# A minibinder against a RelE/ParE family toxin

The starting design was a 76-residue minibinder that laid two β-strands and its first helix against a type II toxin-antitoxin system RelE/ParE family toxin from an unclassified Ottowia. All structures and outcomes described here were computed by structure prediction, with no experimental check.

Target sequence: MNSYRVSLAPEAQDDLERLFDFALDAGDEAFAHRVIDTLETAFQLLRTLPYSCRKAANGALGPLWRELVIPVGSTGYVALFRIVPPEHVQILALRHQRESDYR

Starting binder sequence: SVDETIKELEEQGAKLLIRYDSEKGNILLFLLGDQAIILEFKDGELQILGLEKVKTEEDLEKIKEKVEKRFEEITQ

Folding the sequences together gives this model.
């Protein structure tokens, strides 16, 4: 099995900073660090299993566009990524999952 | 596949602690360093059920209880 290099596109880097700041404001430093640690752990899964993640937009963007839902406590985050053959995963956006939480 | 996932994560240093299999899906618990990773496979797709830092043996026992509860929910 291939091991993939995982990188964050500039927009995803901006998203990561925004999500850290939001977590810090909503909680404390410990919570914000927990969010970052959890996201980093989830990104490690993309090094081995990017094709096991669901297709973005129910496949409307083709088989290389995927998303990963990353739970943290009672909430979660979504990473949108693209598989760039042969060995690269590029994370394109990160967002909070609040739209998915509508009941 | 579930078997491929286990093999690949073990190659990265993860230790499989729990594997529950059913016709409705599979649940796996891995420990990678101090990170507990709870995965569900359903319909061929991977979902993360939890990512938790393990500082004590009590933390790990609580995580194992969550995994058992989730599996019971899937099989009921």
């Amino acid at each position: 099995m291939n091991s993939y290099r995982v990188s964050l596109a500039p927009e995803a880097q901006d998203d990561l900073e925004r999500l850290f700041d939001f977590a810090l404001d909503a909680g404390d430093e410990a919570f914000a660090h927990r969010v970052i640690d959890t996201l980093e752990t989830a990104f490690q899964l993309l090094r081995t299993l990017p094709y096991s993640c669901r297709k973005a937009a129910n496949g409307a963007l083709g088989p290389l566009w995927r998303e990963l839902v990353i739970p943290v406590g009672s909430t979660g985050y979504v990473a949108l990524f693209r598989i760039v053959p042969p060995e690269h995963v590029q994370i394109l956006a990160l967002r909070h999952q609040r739209e998915s939480d509508y009941r | 596949s579930v078997d491929e996932t286990i093999k690949e994560l073990e190659e990265q240093g993860a230790k499989l602690l729990i594997r529950y299999d059913s016709e409705k899906g599979n649940i796996l618990l891995f420990l990678l360093g101090d990170q507990a990773i709870i995965l569900e496979f359903k319909d061929g797709e991977l979902q993360i059920l939890g990512l938790e830092k393990v500082k004590t043996e009590e933390d790990l026992e609580k995580i194992k209880e969550k995994v058992e509860k989730r599996f019971e929910e899937i099989t009921q």

On the binder's fourth strand, Glu45 lay against target Arg54, while Leu46 met target Leu49 and Ser52 and shared a backbone hydrogen bond with the serine. Further along, binder Ile48 nestled among target Leu45, Leu68 and Pro71, and binder Leu51 covered target Thr38 and Ala42. From the third strand, Gln35 and Ile37 reached target Thr41, with Ile37 also touching target Leu45. The first helix set Thr5 against target Leu49 and Gln12 against target Thr48.

Each design was made from, and compared with, the best sequence so far, here called the parent sequence. Swaps always refer to binder residues.

## The strands over the hydrophobic patch

The first design, I48V, shortened the isoleucine that rested on target Leu45, Leu68 and Pro71. The modelled interaction got weaker, and the binder could no longer be placed with confidence. Valine has one carbon fewer, which may have left the patch less well filled in this sequence.

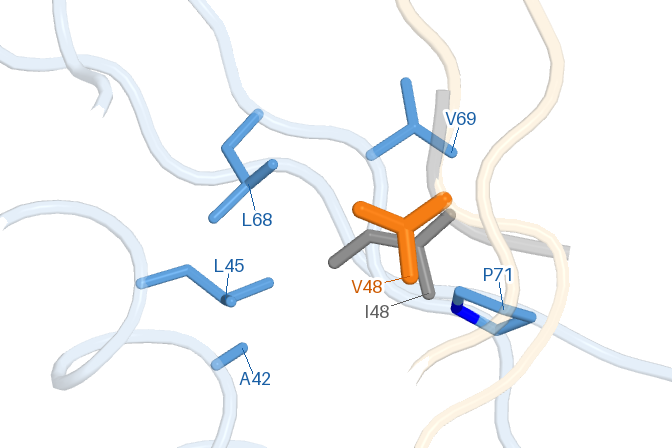
The I48V swap near target Leu45, Leu68 and Pro71, with the old side chain gray, the new one orange and target residues blue, as in all close-ups. Only one of the repeated predictions is pictured each time, with dashes for its possible hydrogen bonds; some don't hold up in repeat predictions, and the text doesn't count them.

I48M was then combined with L39K, replacing a third-strand leucine that only grazed target Leu45. This design was expected to be a much weaker binder, and its position on the target was uncertain. A charged lysine beside a hydrophobic patch and a flexible methionine within it could each have been costly.

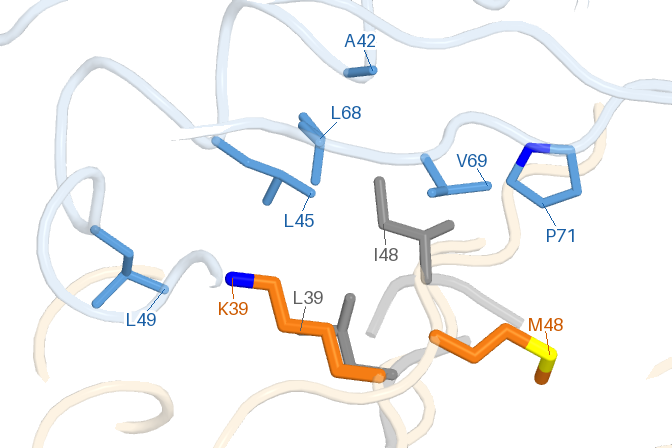
I48M and L39K, laid onto the parent's pose, near target Leu45, Leu49, Leu68 and Pro71.

The next design joined L39V, at the same light contact, to E45P and L46E, where the old residues met target Arg54, Leu49 and Ser52. Predicted binding fell sharply, and no reliable arrangement emerged. Proline lacks an amide hydrogen and tends to distort strands, while glutamate put a charge where leucine had met a nonpolar neighbor. Either might have unsettled the backbone bond to target Ser52.

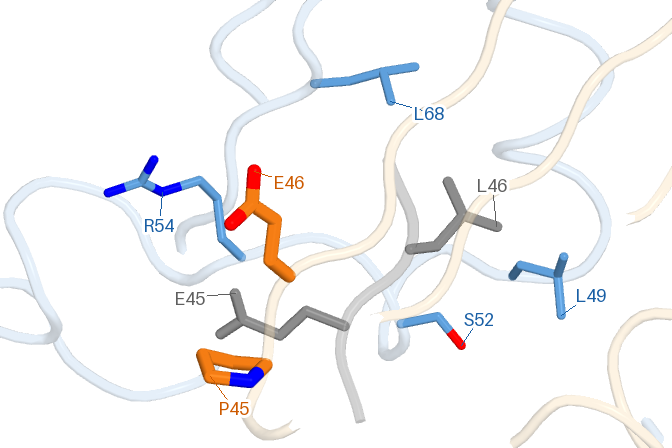
L46E and E45P, laid onto the parent's pose, beside target Leu49, Ser52, Arg54 and Leu68.

I48S and L49D changed the isoleucine on the patch and the adjacent binder leucine, which brushed target Pro71. The result was expected to be a weaker binder, with no well-defined placement. Two polar side chains in a row were probably a poor match for this oily surface.

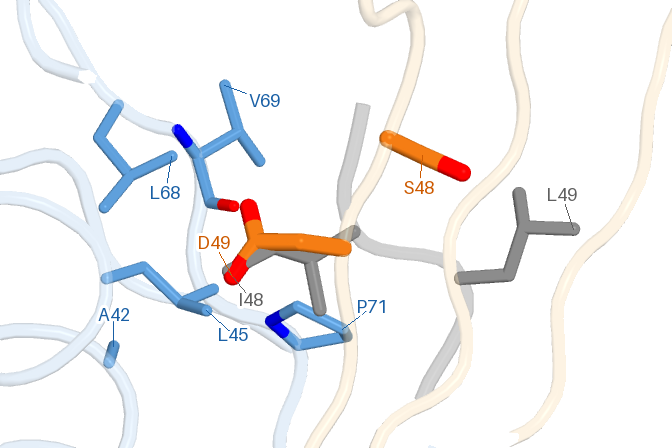
I48S and L49D, laid onto the parent's pose, near target Leu45, Leu68, Val69 and Pro71.

## Binder Leu46 and the rim of the site

One design grouped E4D, E8T and L46Q. Binder Glu4 had no lasting target contact, Glu8 skimmed target Thr48, and Leu46 lay on target Leu49 and Ser52. The modelled interaction became much weaker and the docking doubtful. Glutamine in place of leucine was the likeliest cause, since only that swap altered a substantial contact, although it was not tested alone.

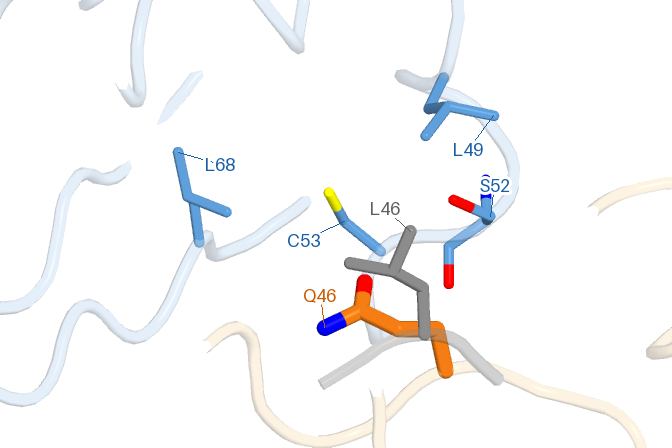
L46Q among target Leu49, Ser52, Cys53 and Leu68.

L46R changed that leucine again, accompanied by L32R on the second strand, where the old side chain just reached target Gln44. A far weaker binder was predicted, without a dependable pose. Glutamate, glutamine and arginine at position 46 had now all appeared in much weaker designs. Each came with other swaps, but the pattern suggested a need for a nonpolar side chain.

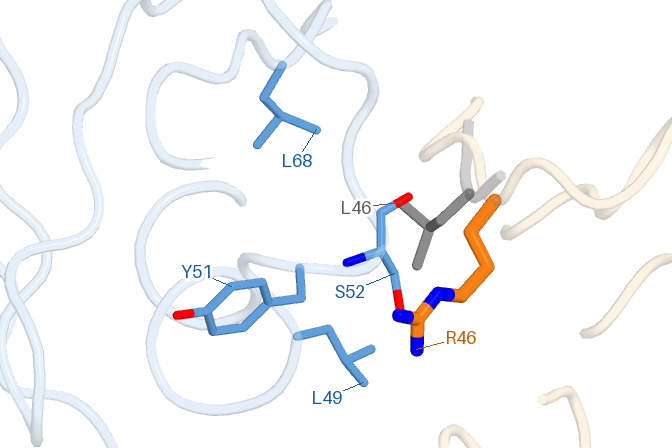
L46R, laid onto the parent's pose, near target Leu49, Tyr51, Ser52 and Leu68.

L31K and L32F replaced a leucine with no regular target contact and its neighbor at the fringe of target Gln44. The modelled interaction was essentially unchanged, so the parent sequence was kept. Binder Lys31 stayed clear of the target, while Phe32 settled against target Gln44. A fuller contact at this polar rim apparently counted for little.

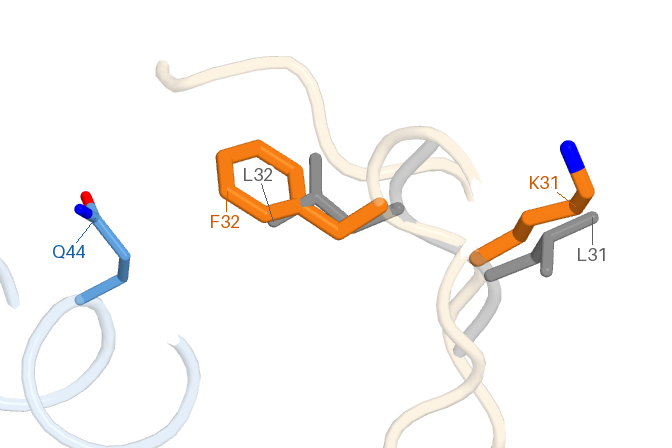
L32F and L31K, with target Gln44.

L39W, made alone, enlarged the binder leucine that glanced off target Leu45. This design was expected to bind much more weakly, and it had no convincing position on the target. Leu39 had contributed little direct contact, so the likelier problem was room: the bulky indole may have crowded the interface or the binder's own fold.

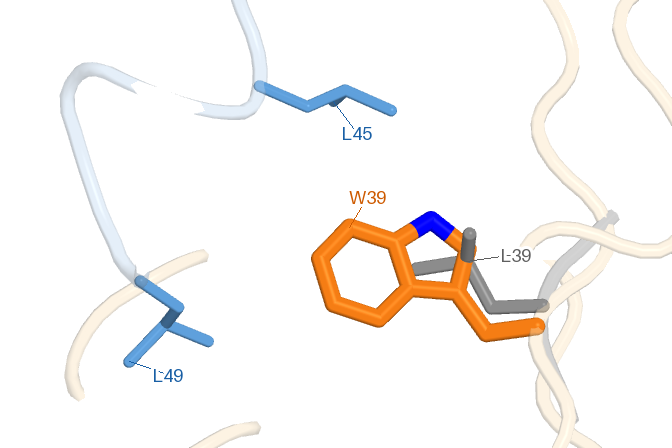
L39W beside target Leu45 and Leu49.

Three phenylalanines came in together as L9F, Q12F and L32F. Binder Leu9 had lightly touched target Leu45 and Thr48, Gln12 had rested on target Thr48, and Leu32 had skirted target Gln44. The modelled interaction weakened, leaving the pose unresolved. Because Phe32 had been tolerated earlier, suspicion fell on the two helix positions, where one or both rings may have been too large.

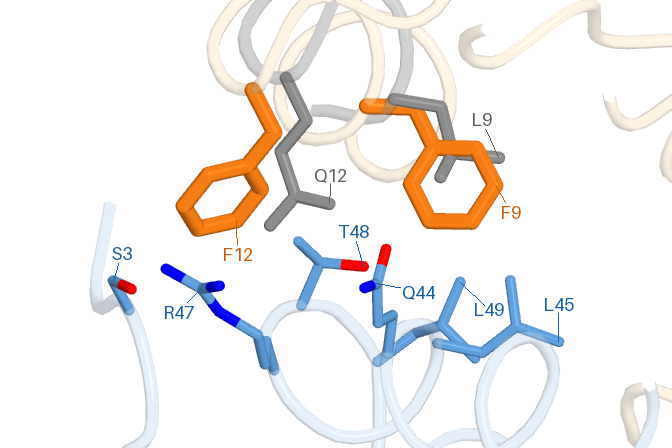
Q12F and L9F near target Gln44, Leu45, Arg47, Thr48 and Leu49.

## The fourth strand and the first helix

I48V was paired with L49I, changing the binder residue on target Leu45, Leu68 and Pro71 and the one that brushed Pro71. The pair was expected to make a weaker binder, and the placement was again unreliable. Both positions stayed hydrophobic, but the outcome resembled that of I48V alone, so isoleucine at 49 offered no evident compensation.

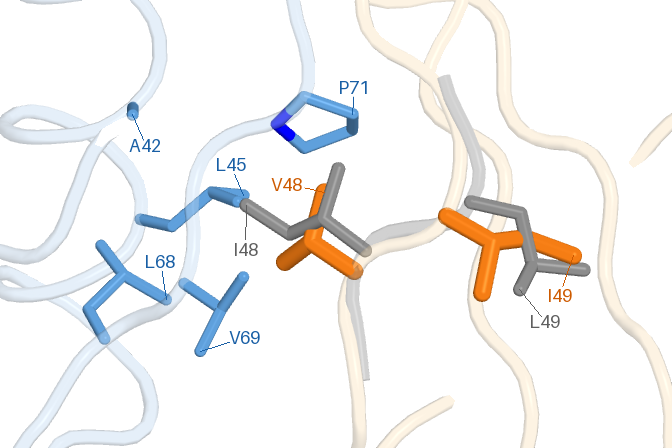
I48V and L49I near target Ala42, Leu45, Leu68, Val69 and Pro71.

Another design added Q35R and E45D to I48V, replacing the residues that met target Thr41, Arg54 and the hydrophobic patch, respectively. Here too the modelled interaction got weaker, with no trustworthy pose. The valine had been enough to do this on the same parent sequence, so little could be learned about the arginine or the shorter acid.

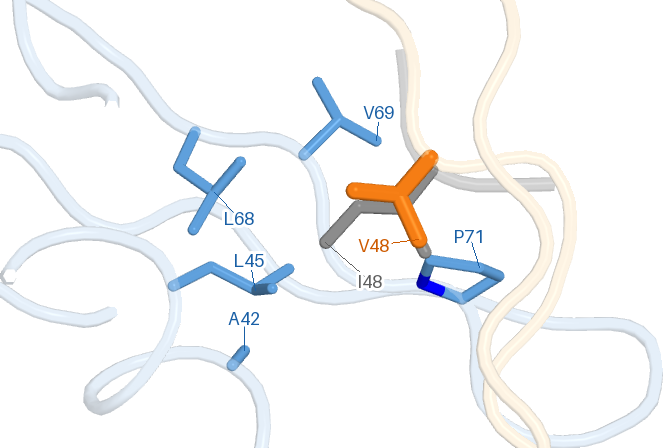
I48V with target Ala42, Leu45, Leu68, Val69 and Pro71.

E8T was next made singly, at the helix position that skimmed target Thr48. Predicted binding stayed about level, and the swap was not carried forward. The new threonine sat more fully against target Thr48, to no apparent benefit. Its neutrality also made it an unlikely culprit in the earlier design containing L46Q.

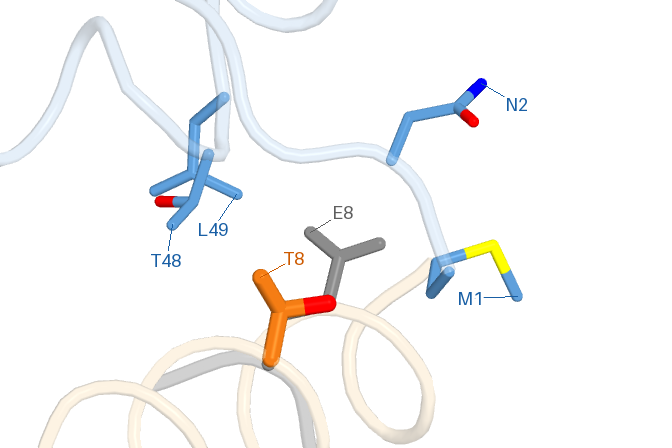
E8T near target Met1, Asn2, Thr48 and Leu49.

F41T on the third strand and I74L on the second helix changed two binder residues that had no sustained contact with the target. This design was expected to be a stronger binder and became the parent sequence. Neither new residue engaged the target, but binder Glu11 gained a contact with target Met1. The contacts did not explain the gain well. A small adjustment of the binder's fold was possible, and neither swap could be credited separately.

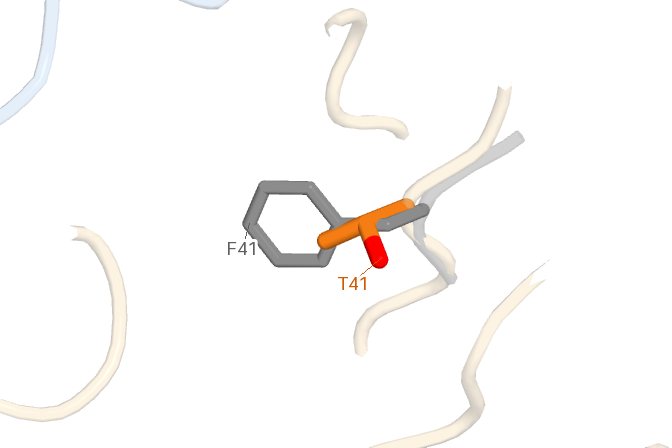
F41T, with no target residue close enough to be drawn.

E11L, G44A and I48L followed. Binder Glu11 lay against target Met1, Gly44 sat in a loop just within reach of target Ser52, and Ile48 occupied the hydrophobic patch. The modelled interaction got weaker. Leu11 lost hold of target Met1, and Ala44 kept the faint contact with Ser52. Leu48 met target Leu45, Ile70 and Pro71 but no longer Leu68. Binder Leu46 gained contact with target Leu49, as did binder Leu51 with target Thr41. The lost contacts may have outweighed the new ones, or the loop may have needed glycine's flexibility.

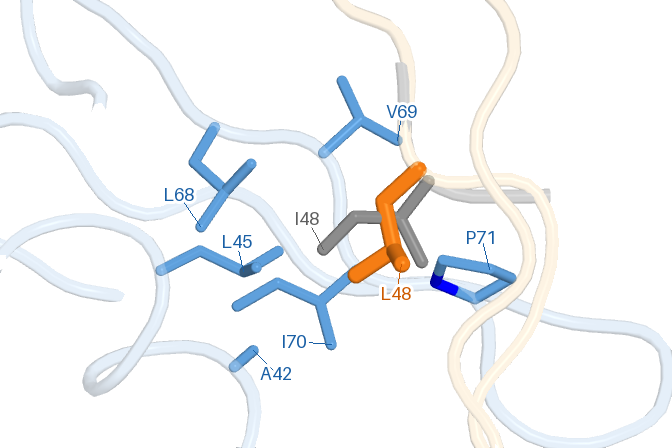
I48L among target Leu45, Leu68, Ile70 and Pro71.

Q12L alone replaced the helix glutamine that leaned on target Thr48. A stronger binder was predicted, and it took over as the parent sequence. Leu12 touched both target Thr48 and Arg47, although binder Glu8 lost a contact with Thr48. Leucine probably suited the threonine's methyl group and the arginine's aliphatic stem, without the bulk of the phenylalanine tried there earlier.

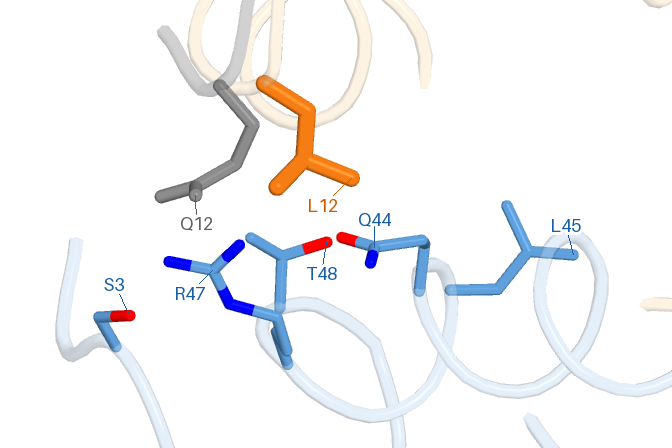
Q12L near target Gln44, Leu45, Arg47 and Thr48.

## The strand edge from target Pro71 to Lys55

I48V was made on this parent sequence, in which the isoleucine touched target Ala42, Leu45, Leu68 and Pro71. The modelled interaction grew weaker. Of those partners valine retained only Pro71, consistent with a shorter side chain leaving the rest of the patch uncovered.

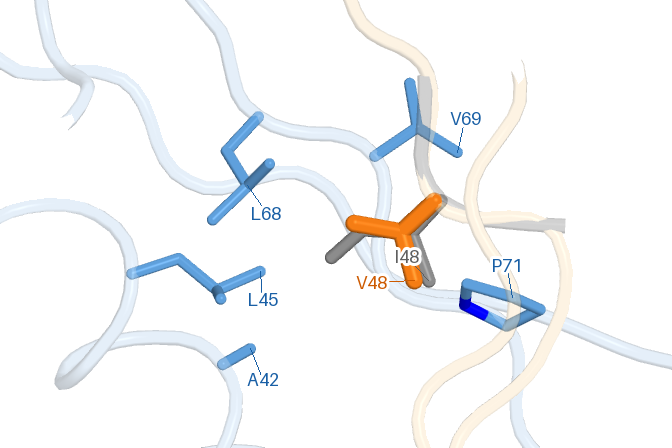
I48V near target Ala42, Leu45, Leu68, Val69 and Pro71.

The same swap was then made with T41F, which restored the original phenylalanine, and K42E. Neither binder Thr41 nor Lys42 had been in steady touch with the target. The combination was expected to be a stronger binder, and all three swaps entered the parent sequence. Positions 41 and 42 stayed off the target, while Val48 met target Val69 and Pro71. Binder Thr5 gained a hydrogen bond to target Ser52, Glu45 a salt bridge to target Lys55, and Leu46 a contact with target Cys53. Binder Ile37 parted from target Thr41.

The strand seemed to have reseated itself, with binder Leu49 now covering target Ala42, Leu45 and Leu68, the former partners of Ile48. That could explain why valine was acceptable here after appearing only in weaker designs, though which accompanying swap allowed it remained unknown.

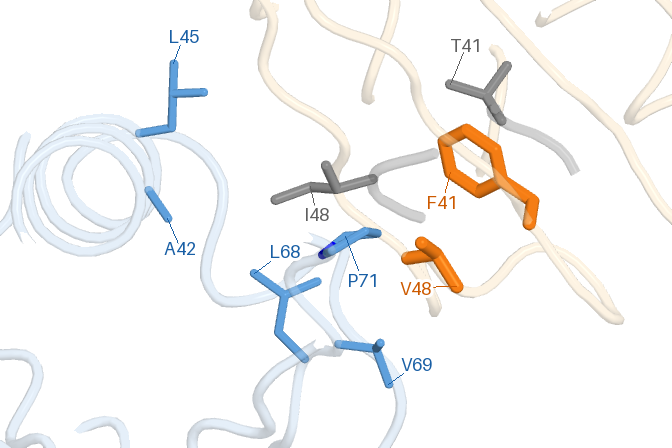
I48V and T41F, with target Ala42, Leu45, Leu68, Val69 and Pro71.

E45R reversed the charge of the binder glutamate that lay along target Arg54 and paired with target Lys55. The modelled interaction got much weaker, and confidence in the pose was lost. Arginine could not keep the salt bridge and was probably repelled by both basic neighbors.

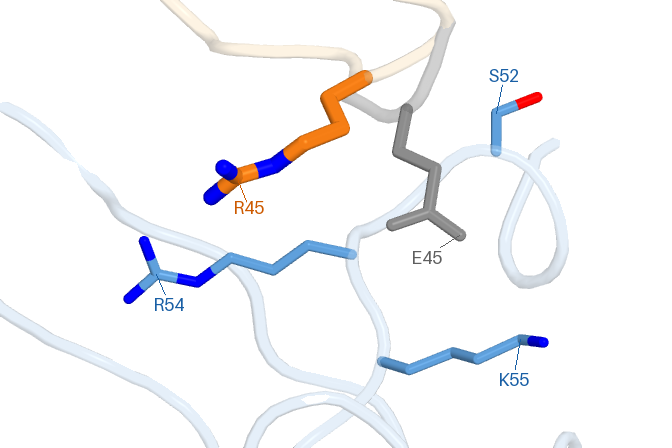
E45R beside target Ser52, Arg54 and Lys55.

## The assembled interface

The best design overall was the one made with T41F, K42E and I48V. It differed from the start by Q12L, K42E, I48V and I74L, had a confidently predicted interface, and was expected to be a far stronger binder.

Final binder sequence: SVDETIKELEELGAKLLIRYDSEKGNILLFLLGDQAIILEFEDGELQVLGLEKVKTEEDLEKIKEKVEKRFEELTQ

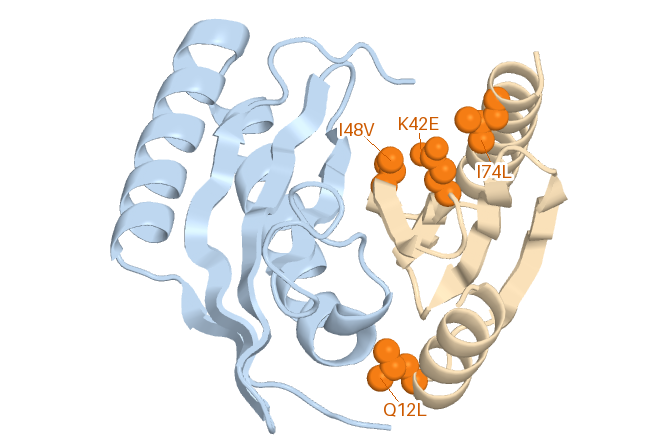
The final complex, with the target pale blue, the binder pale orange and side chains that differ from the start as orange spheres.

The predictions favored a binder strand anchored through its backbone, with Leu46 hydrogen-bonded to target Ser52 and Arg54, and Gln47 and Leu49 to target Val69. Along it they favored an acid at position 45, facing target Arg54 and Lys55, and nonpolar side chains at 46, 48, 49 and 51. These covered the surface running from target Cys53 through Leu68, Pro71 and Leu45 to Ala42 and Thr38. Position 48 depended on context: isoleucine was preferred until the strand sat differently, with binder Leu49 on the patch and valine beside it.

On the first helix, the predictions favored leucine at position 12, which ended up against target Thr48 and Met1, while binder Thr5 supplied a hydrogen bond to target Ser52. Extra contact at binder positions 8 and 32 brought no predicted gain, whereas swaps away from the interface were part of two improvements. They argued most directly against arginine at binder position 45 and tryptophan at 39. Less certainly, because the swaps came in groups, they disfavored polar or charged residues at 46, 48 and 49, proline in the strand, and aromatic rings at 9 and 12 together.